# A nanobody against a Natronobacterium transcriptional regulator, mutation by mutation

The target was a transcriptional regulator from Natronobacterium, or possibly one domain of it: MSRYTSPRVDDSTDNGTILGLLSDDYAREILQALSEDPATAEELTDRCSGSKVTVYRRLNDLEENSLVSATTDISRDGHHCKVYRNALSEVTVSITGDGPEVEVVRTGGRQ

The starting binder was a nanobody of 118 residues: QVQLVETGGGLVQPGGSLKLSCAASGSISSALELGWYRQAPGKQRELVATMEGDEPTNSEDSVKGRFTISRDNAKNTVYLQMNSLKPEDTAVYYCNAFYADYSIRDYWGQGTQVTVSS

Here is the predicted structure of the unmutated complex.
């Protein structure tokens, strides 16, 4: 039986999506690794559990929800590579009359 | 940008076969994962079959042994051979191509309807 509570009909997908990502073991492992140092997707695949596809799909989901950020660097081989960084500092979940509300505080961002 | 267009859907009787094609407007040879998903009315989209490189990797238990994913890189096309079709296979089938060479890019087709009915 699932313990996950569905978002309200009018609720933002951000609340349900962020809670879903934070409940995912692979996504949390990626966030943990990035809290230590920035990394490329290839480096994360070496450090994290899961297949390459699993890690890359979780990275995509995390970036789409701004829980990680990425910049394009030029490697020593002259190829462009994407370097990911943790963008998540704190998540607060409050239980209200409307159900769980999620508030995200991001690290180092200019916003 | 890669566009994906599914063809080959239609009406088929139980026990029948269909082969779906997904034509990509760009190269699929560098895709990290290629896949087929399906969505029946009122249900969430679900994984049907995926492949990495030339190897099938994941498939839904209910389609194992009946559905086979394959690719033709020269034609930039992904296929789904569906055999022994059942009414519960009725759905819109979507092609997916997931790229992760320079940046992560996740492309989806518009879908093709498969209806299994007498």
């Amino acid at each position: 039986m699932s313990r996950y509570t569905s978002p309200r009909v009018d609720d933002s997908t951000d609340n349900g999506t962020i809670l879903g990502l934070l409940s995912d073991d692979y996504a949390r492992e990626i966030l943990q690794a990035l809290s230590e140092d920035p990394a490329t997707a290839e480096e994360l695949t070496d450090r994290c559990s899961g297949s390459k596809v699993t890690v890359y799909r979780r990275l995509n989901d995390l970036e789409e929800n701004s829980l990680v950020s990425a910049t394009t660097d030029i490697s020593r081989d002259g190829h462009h590579c994407k370097v990911y960084r943790n963008a998540l500092s704190e998540v607060t979940v409050s239980i209200t009359g409307d159900g769980p509300e999620v508030e995200v505080v991001r690290t180092g961002g200019r916003q | 940008q890669v566009q994906l267009v599914e063809t080959g859907g239609g009406l088929v009787q139980p026990g029948g076969s269909l082969k779906l094609s997904c034509a990509a407007s760009g190269s699929i040879s560098s895709a990290l994962e290629l896949g087929w998903y399906r969505q029946a009315p009122g249900k969430q989209r679900e994984l049907v079959a995926t492949m990495e490189g030339d190897e099938p990797t994941n498939s839904e238990d209910s389609v194992k042994g009946r559905f086979t994913i394959s690719r033709d890189n020269a034609k930039n096309t992904v296929y789904l051979q569906m055999n022994s079709l059942k009414p519960e296979d009725t759905a819109v089938y979507y092609c997916n191509a997931f790229y992760a060479d320079y940046s992560i890019r996740d492309y989806w087709g518009q879908g093709t309807q498969v209806t299994v009915s007498s």

The site centered on a helical stretch of the target bearing K52, V53, Y56, R57, L59 and N60. From the binder's CDR1 loop, L32 lay against target K52, V53 and Y56, while E33 touched V53 and formed a salt bridge with R57. Binder E52, in CDR2, also met V53. Numbering is sequential along each chain and follows no antibody scheme.

CDR3 supplied the rest. Its F98, A100 and I104 gathered around target Y56, its N96 and D106 engaged target R57, and its Y102 reached out to target T72 and H80.

Every structure and outcome here was computed, and none was measured in a lab. Each variant was compared with its parent sequence, the best design up to that point.

## CDR3 beside target R57

The first variant changed D to N at position 106 and was predicted to improve binding. The aspartate had formed a salt bridge with target R57, whereas the similarly sized but uncharged asparagine only grazed R57 and N60. Elsewhere, binder Y102 gained a contact with target H79. The salt bridge may have been dispensable because binder E33 already offered the arginine a negative charge. This variant became the parent sequence.

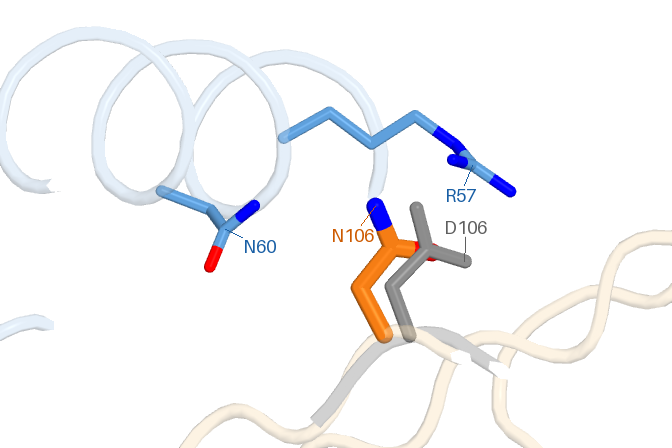
D to N at position 106, with the old side chain in gray, the new one in orange and target R57 and N60 in blue. Throughout, dashed lines are the polar contacts of just the one model drawn; the description keeps to bonds found in a majority of the models.

Changing F to L at position 98 was predicted to be deleterious. The phenylalanine ring had spanned target Y56, R57 and N60, but leucine reached only R57, and the binder moved on the target. The smaller side chain probably could not cover the same surface, and F98 stayed.

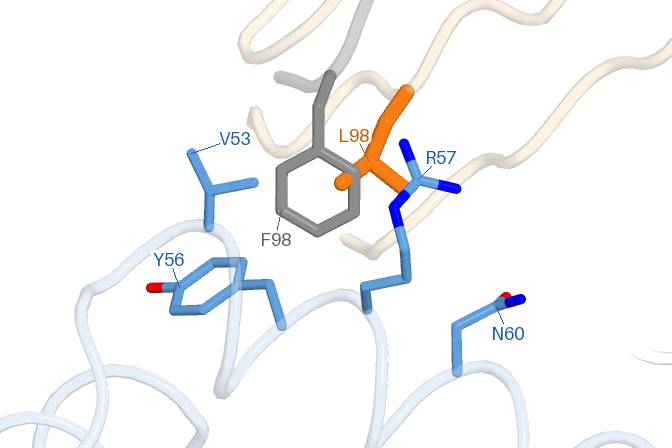
F to L at position 98, with target V53, Y56, R57 and N60.

## Position 55 in CDR2

A mutation of E to V at position 55 came out neutral in the prediction. Neither side chain had a lasting contact with the target, although the binder settled differently and its Y102 lost touch with target H79 and H80. The parent sequence was kept.

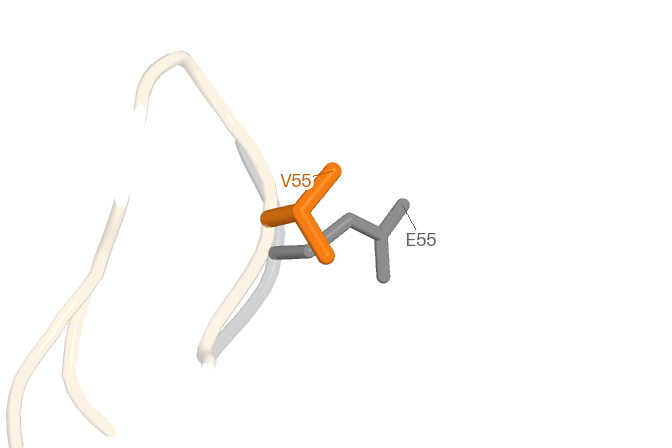
E to V at position 55, with no target residue near enough to draw.

## The loops over the target helix

The next variant combined F to W at position 98 with Y to D at position 102, and was predicted to impair binding severely. In the parent, F98 covered the helix and Y102 leaned on target H79 and H80. The variant could not be placed reliably, so there were no new contacts to inspect, and either the larger ring or the added charge could have contributed.

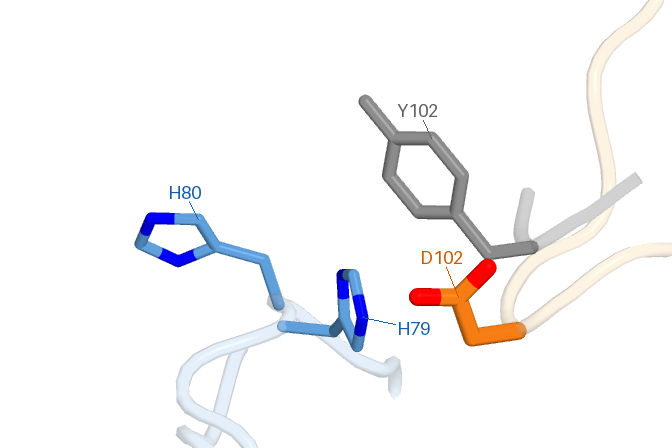
Y to D at position 102, with target H79 and H80.

Pairing L to P at position 32 with E to D at position 52 was predicted to be strongly deleterious. Binder L32 had touched target K52 and V53, and binder E52 had touched V53. No dependable arrangement emerged for the variant. Proline restricts the backbone and aspartate has a shorter reach than glutamate, but their effects could not be separated.

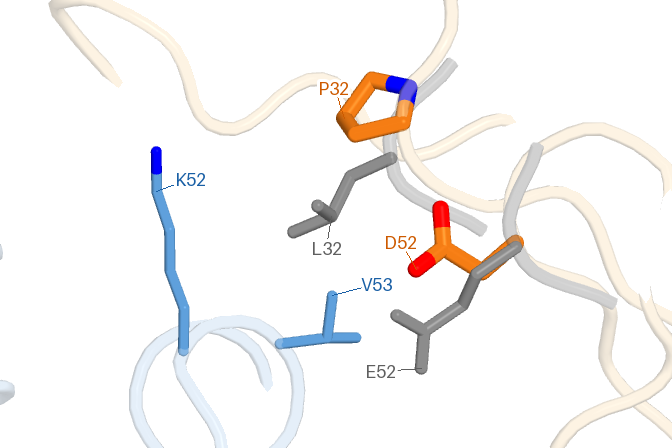
L to P at position 32 and E to D at position 52, with target K52 and V53.

With F to I at position 98, predicted binding was greatly impaired. The ring's contacts with target Y56, R57 and N60 gave way to an uncertain placement of the whole binder. Isoleucine is hydrophobic but branched rather than flat, which suggested that shape mattered here.

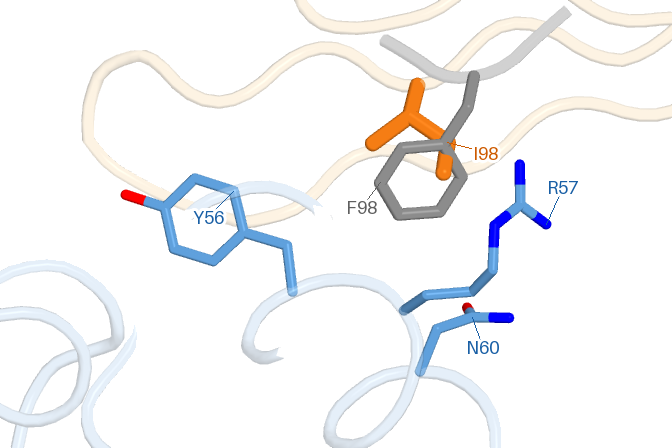
F to I at position 98, with target Y56, R57 and N60.

In CDR1, L to F at position 32 together with E to R at position 33 was predicted to be highly deleterious. L32 had rested against target K52 and V53, and E33 had paired with target R57. The modelled complex was too uncertain to read. Putting a positive charge opposite R57 was a plausible cause, though the bulkier residue at 32 may have shared the blame.

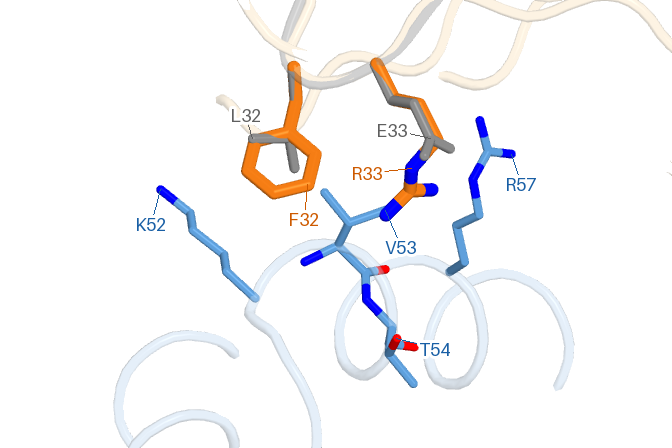
L to F at position 32 and E to R at position 33, laid onto the parent's pose, with target K52, V53, T54 and R57.

Mutating F to D at position 98 and A to V at position 100 was predicted to impair binding sharply. Both original residues had contacted target Y56, and the variant found no convincing position. Aspartate might have seemed a partner for target R57, but it removed the aromatic surface, while valine added bulk near Y56. Neither mutation was isolated, and the parent still carried only the change at 106.

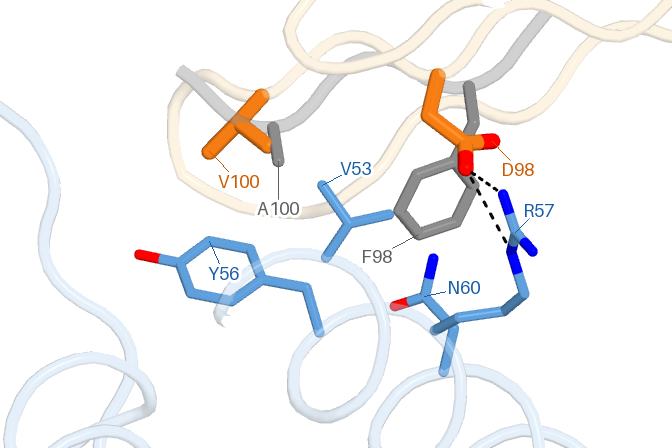
F to D at position 98 and A to V at position 100, with target V53, Y56, R57 and N60.

## CDR3 around target Y56, R57 and N60

A change of A to G at position 100 was predicted to be beneficial. Alanine had sat against target Y56, while glycine only brushed it, so the contacts alone did not explain the gain. Glycine allows backbone angles that other residues disfavor, and it may have let the loop settle more comfortably. G100 joined N106 in the parent sequence.

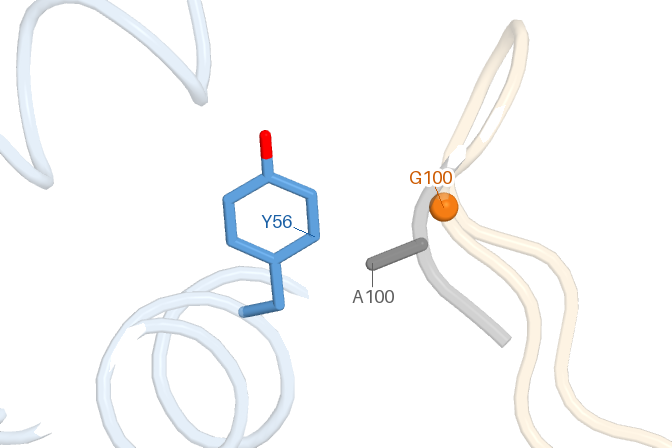
A to G at position 100, with target Y56.

The variant with Y to L at position 102 and I to Y at position 104 was predicted to be very deleterious. Where Y102 had skimmed target H80, leucine contacted H80, C81 and K82. However, I104 had nestled against target Y56, L59 and N60, and tyrosine kept only N60 as the binder moved. Contact gained at the edge possibly failed to repay contact lost on the helix.

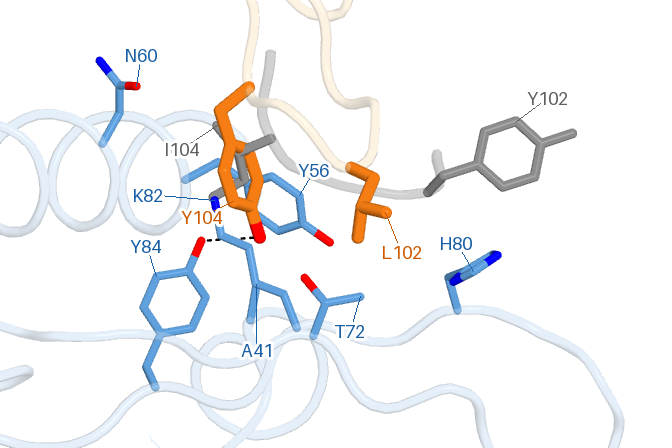
Y to L at position 102 and I to Y at position 104, with target residues including Y56, N60, H80 and K82.

Lengthening N to Q at position 96 was predicted to impair binding greatly. Both amides hydrogen bonded to target R57, and binder Y102 even gained a hydrogen bond to target H79, so the contacts offered no clear explanation. The binder did change position, perhaps to accommodate the longer side chain.

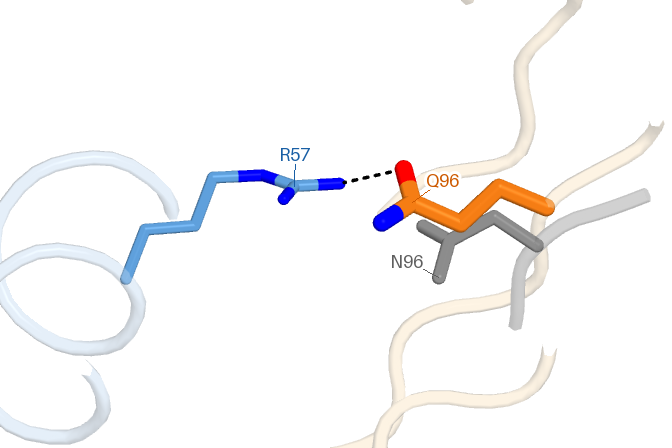
N to Q at position 96, with target R57.

Shortening I to V at position 104 was strongly deleterious in the prediction. Valine still met target Y56 and N60 but no longer reached L59, while binder S103 picked up target K82. Isoleucine's extra carbon seemed to matter for the hydrophobic fit against L59.

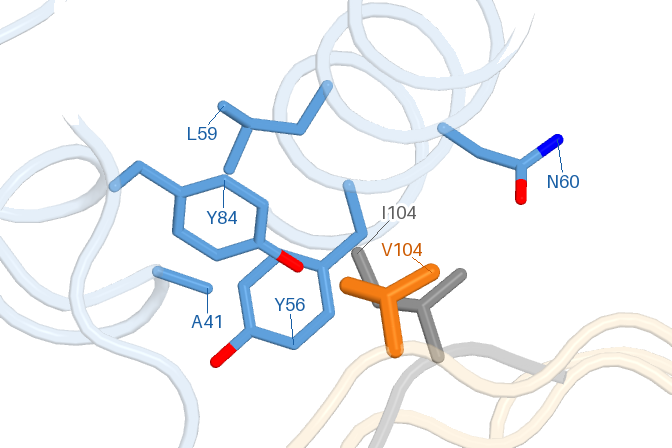
I to V at position 104, with target A41, Y56, L59, N60 and Y84.

On its own, F to W at position 98 was predicted to impair binding severely. Phenylalanine had fitted against target Y56, R57 and N60, but tryptophan left the binder without a trustworthy placement. Its double ring was probably too large for the space.

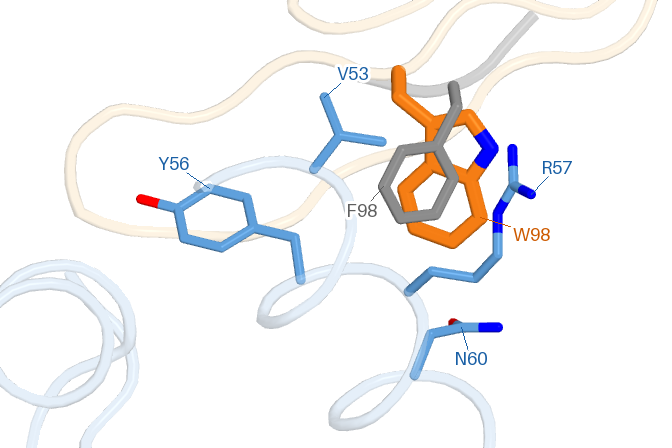
F to W at position 98, with target V53, Y56, R57 and N60.

Going from G to L at position 100 was predicted to be highly deleterious. Leucine made fuller contact with target Y56 than glycine had, but binder F98 lost target N60 and binder I104 lost target L59. The added bulk appeared to pry its neighbors away from the helix.

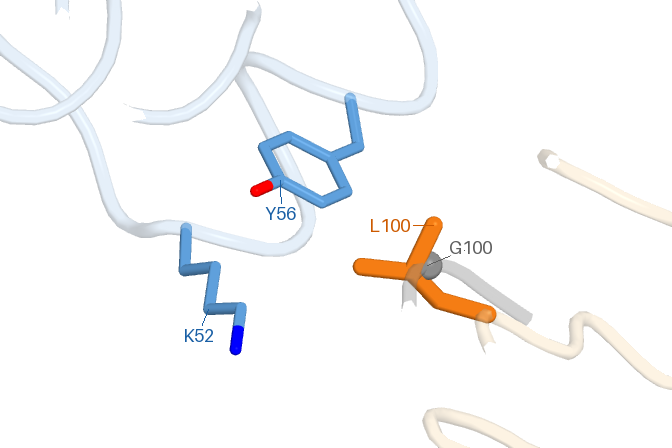
G to L at position 100, with target K52 and Y56.

For F to Y at position 98, the prediction was a large impairment of binding. Tyrosine adds only a hydroxyl to the ring that had covered target Y56, R57 and N60, yet no reliable complex formed in the model. That group may have lacked room or a hydrogen bonding partner. The parent remained the design with G100 and N106.

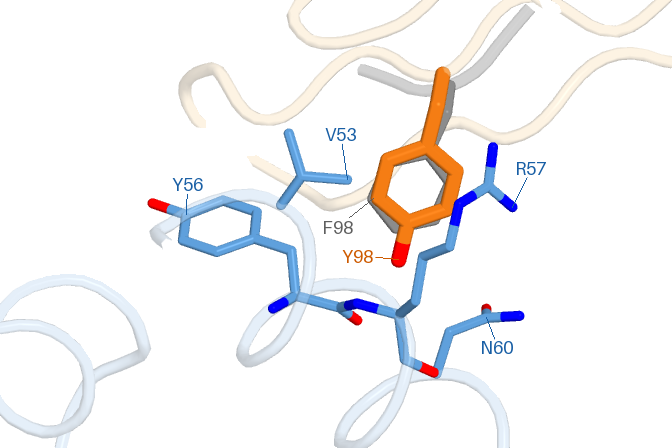
F to Y at position 98, with target V53, Y56, R57 and N60.

## The rim of the interface

Combining E to V at position 55 with Y to P at position 102 was predicted to improve binding. Position 55 had no persistent target contact before or after. Y102 had lightly touched target H80, whereas proline held no stable contact, and the binder's position changed. Because V55 alone had been neutral in an earlier parent, a favorable stiffening of CDR3 by proline was a reasonable guess, but proline was never tried alone. Both mutations were kept.

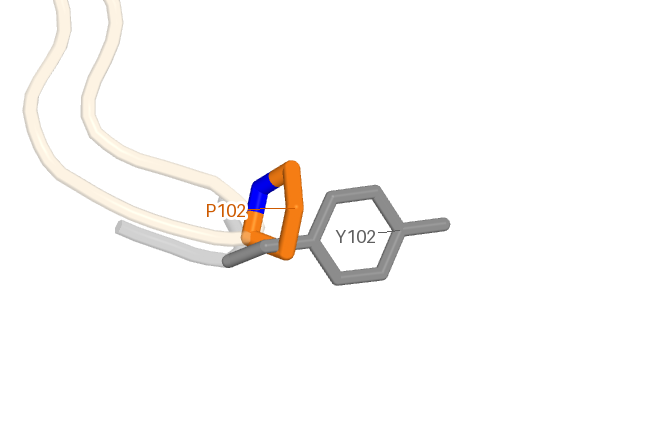
Y to P at position 102, with no target residue near enough to draw.

## The whole interface

That last variant was the best overall, carrying V55, G100, P102 and N106. Its interface was modelled with confidence, and it was predicted to bind far better than the starting nanobody.

Its sequence was: QVQLVETGGGLVQPGGSLKLSCAASGSISSALELGWYRQAPGKQRELVATMEGDVPTNSEDSVKGRFTISRDNAKNTVYLQMNSLKPEDTAVYYCNAFYGDPSIRNYWGQGTQVTVSS

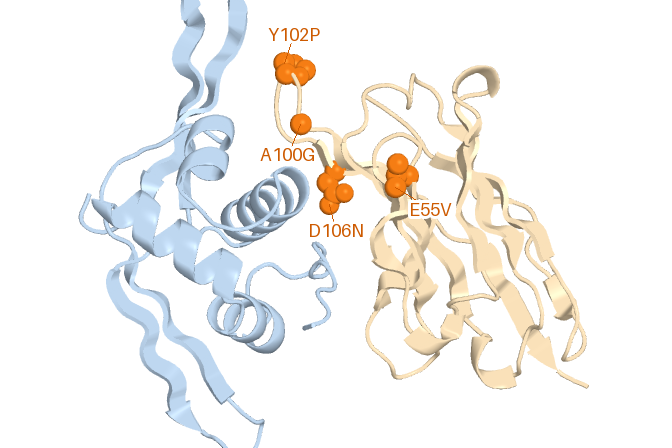
The final complex, with the target in pale blue, the binder in pale orange and the side chains that differ from the start as orange spheres.

The predictions favored a close fit to the target helix around Y56 and R57. At binder position 98 that meant phenylalanine, which outdid leucine, isoleucine, tryptophan and tyrosine. At 104 it meant isoleucine, long enough to reach target L59, and at 96 a short amide bonded to target R57. Binder L32, E33 and E52 also stayed in contact, with E33 supplying the salt bridge, although they were only mutated in pairs.

Around this core, the predictions favored glycine at 100 and an uncharged asparagine over aspartate at 106. Contact with target H79 and H80 appeared dispensable. Binder D101 ended up near the like-charged target E42, a possible repulsion that went untested. Overall, the predictions argued against adding bulk at 100, resizing the side chains at 96, 98 or 104, and trading contact on the helix for contact at the rim.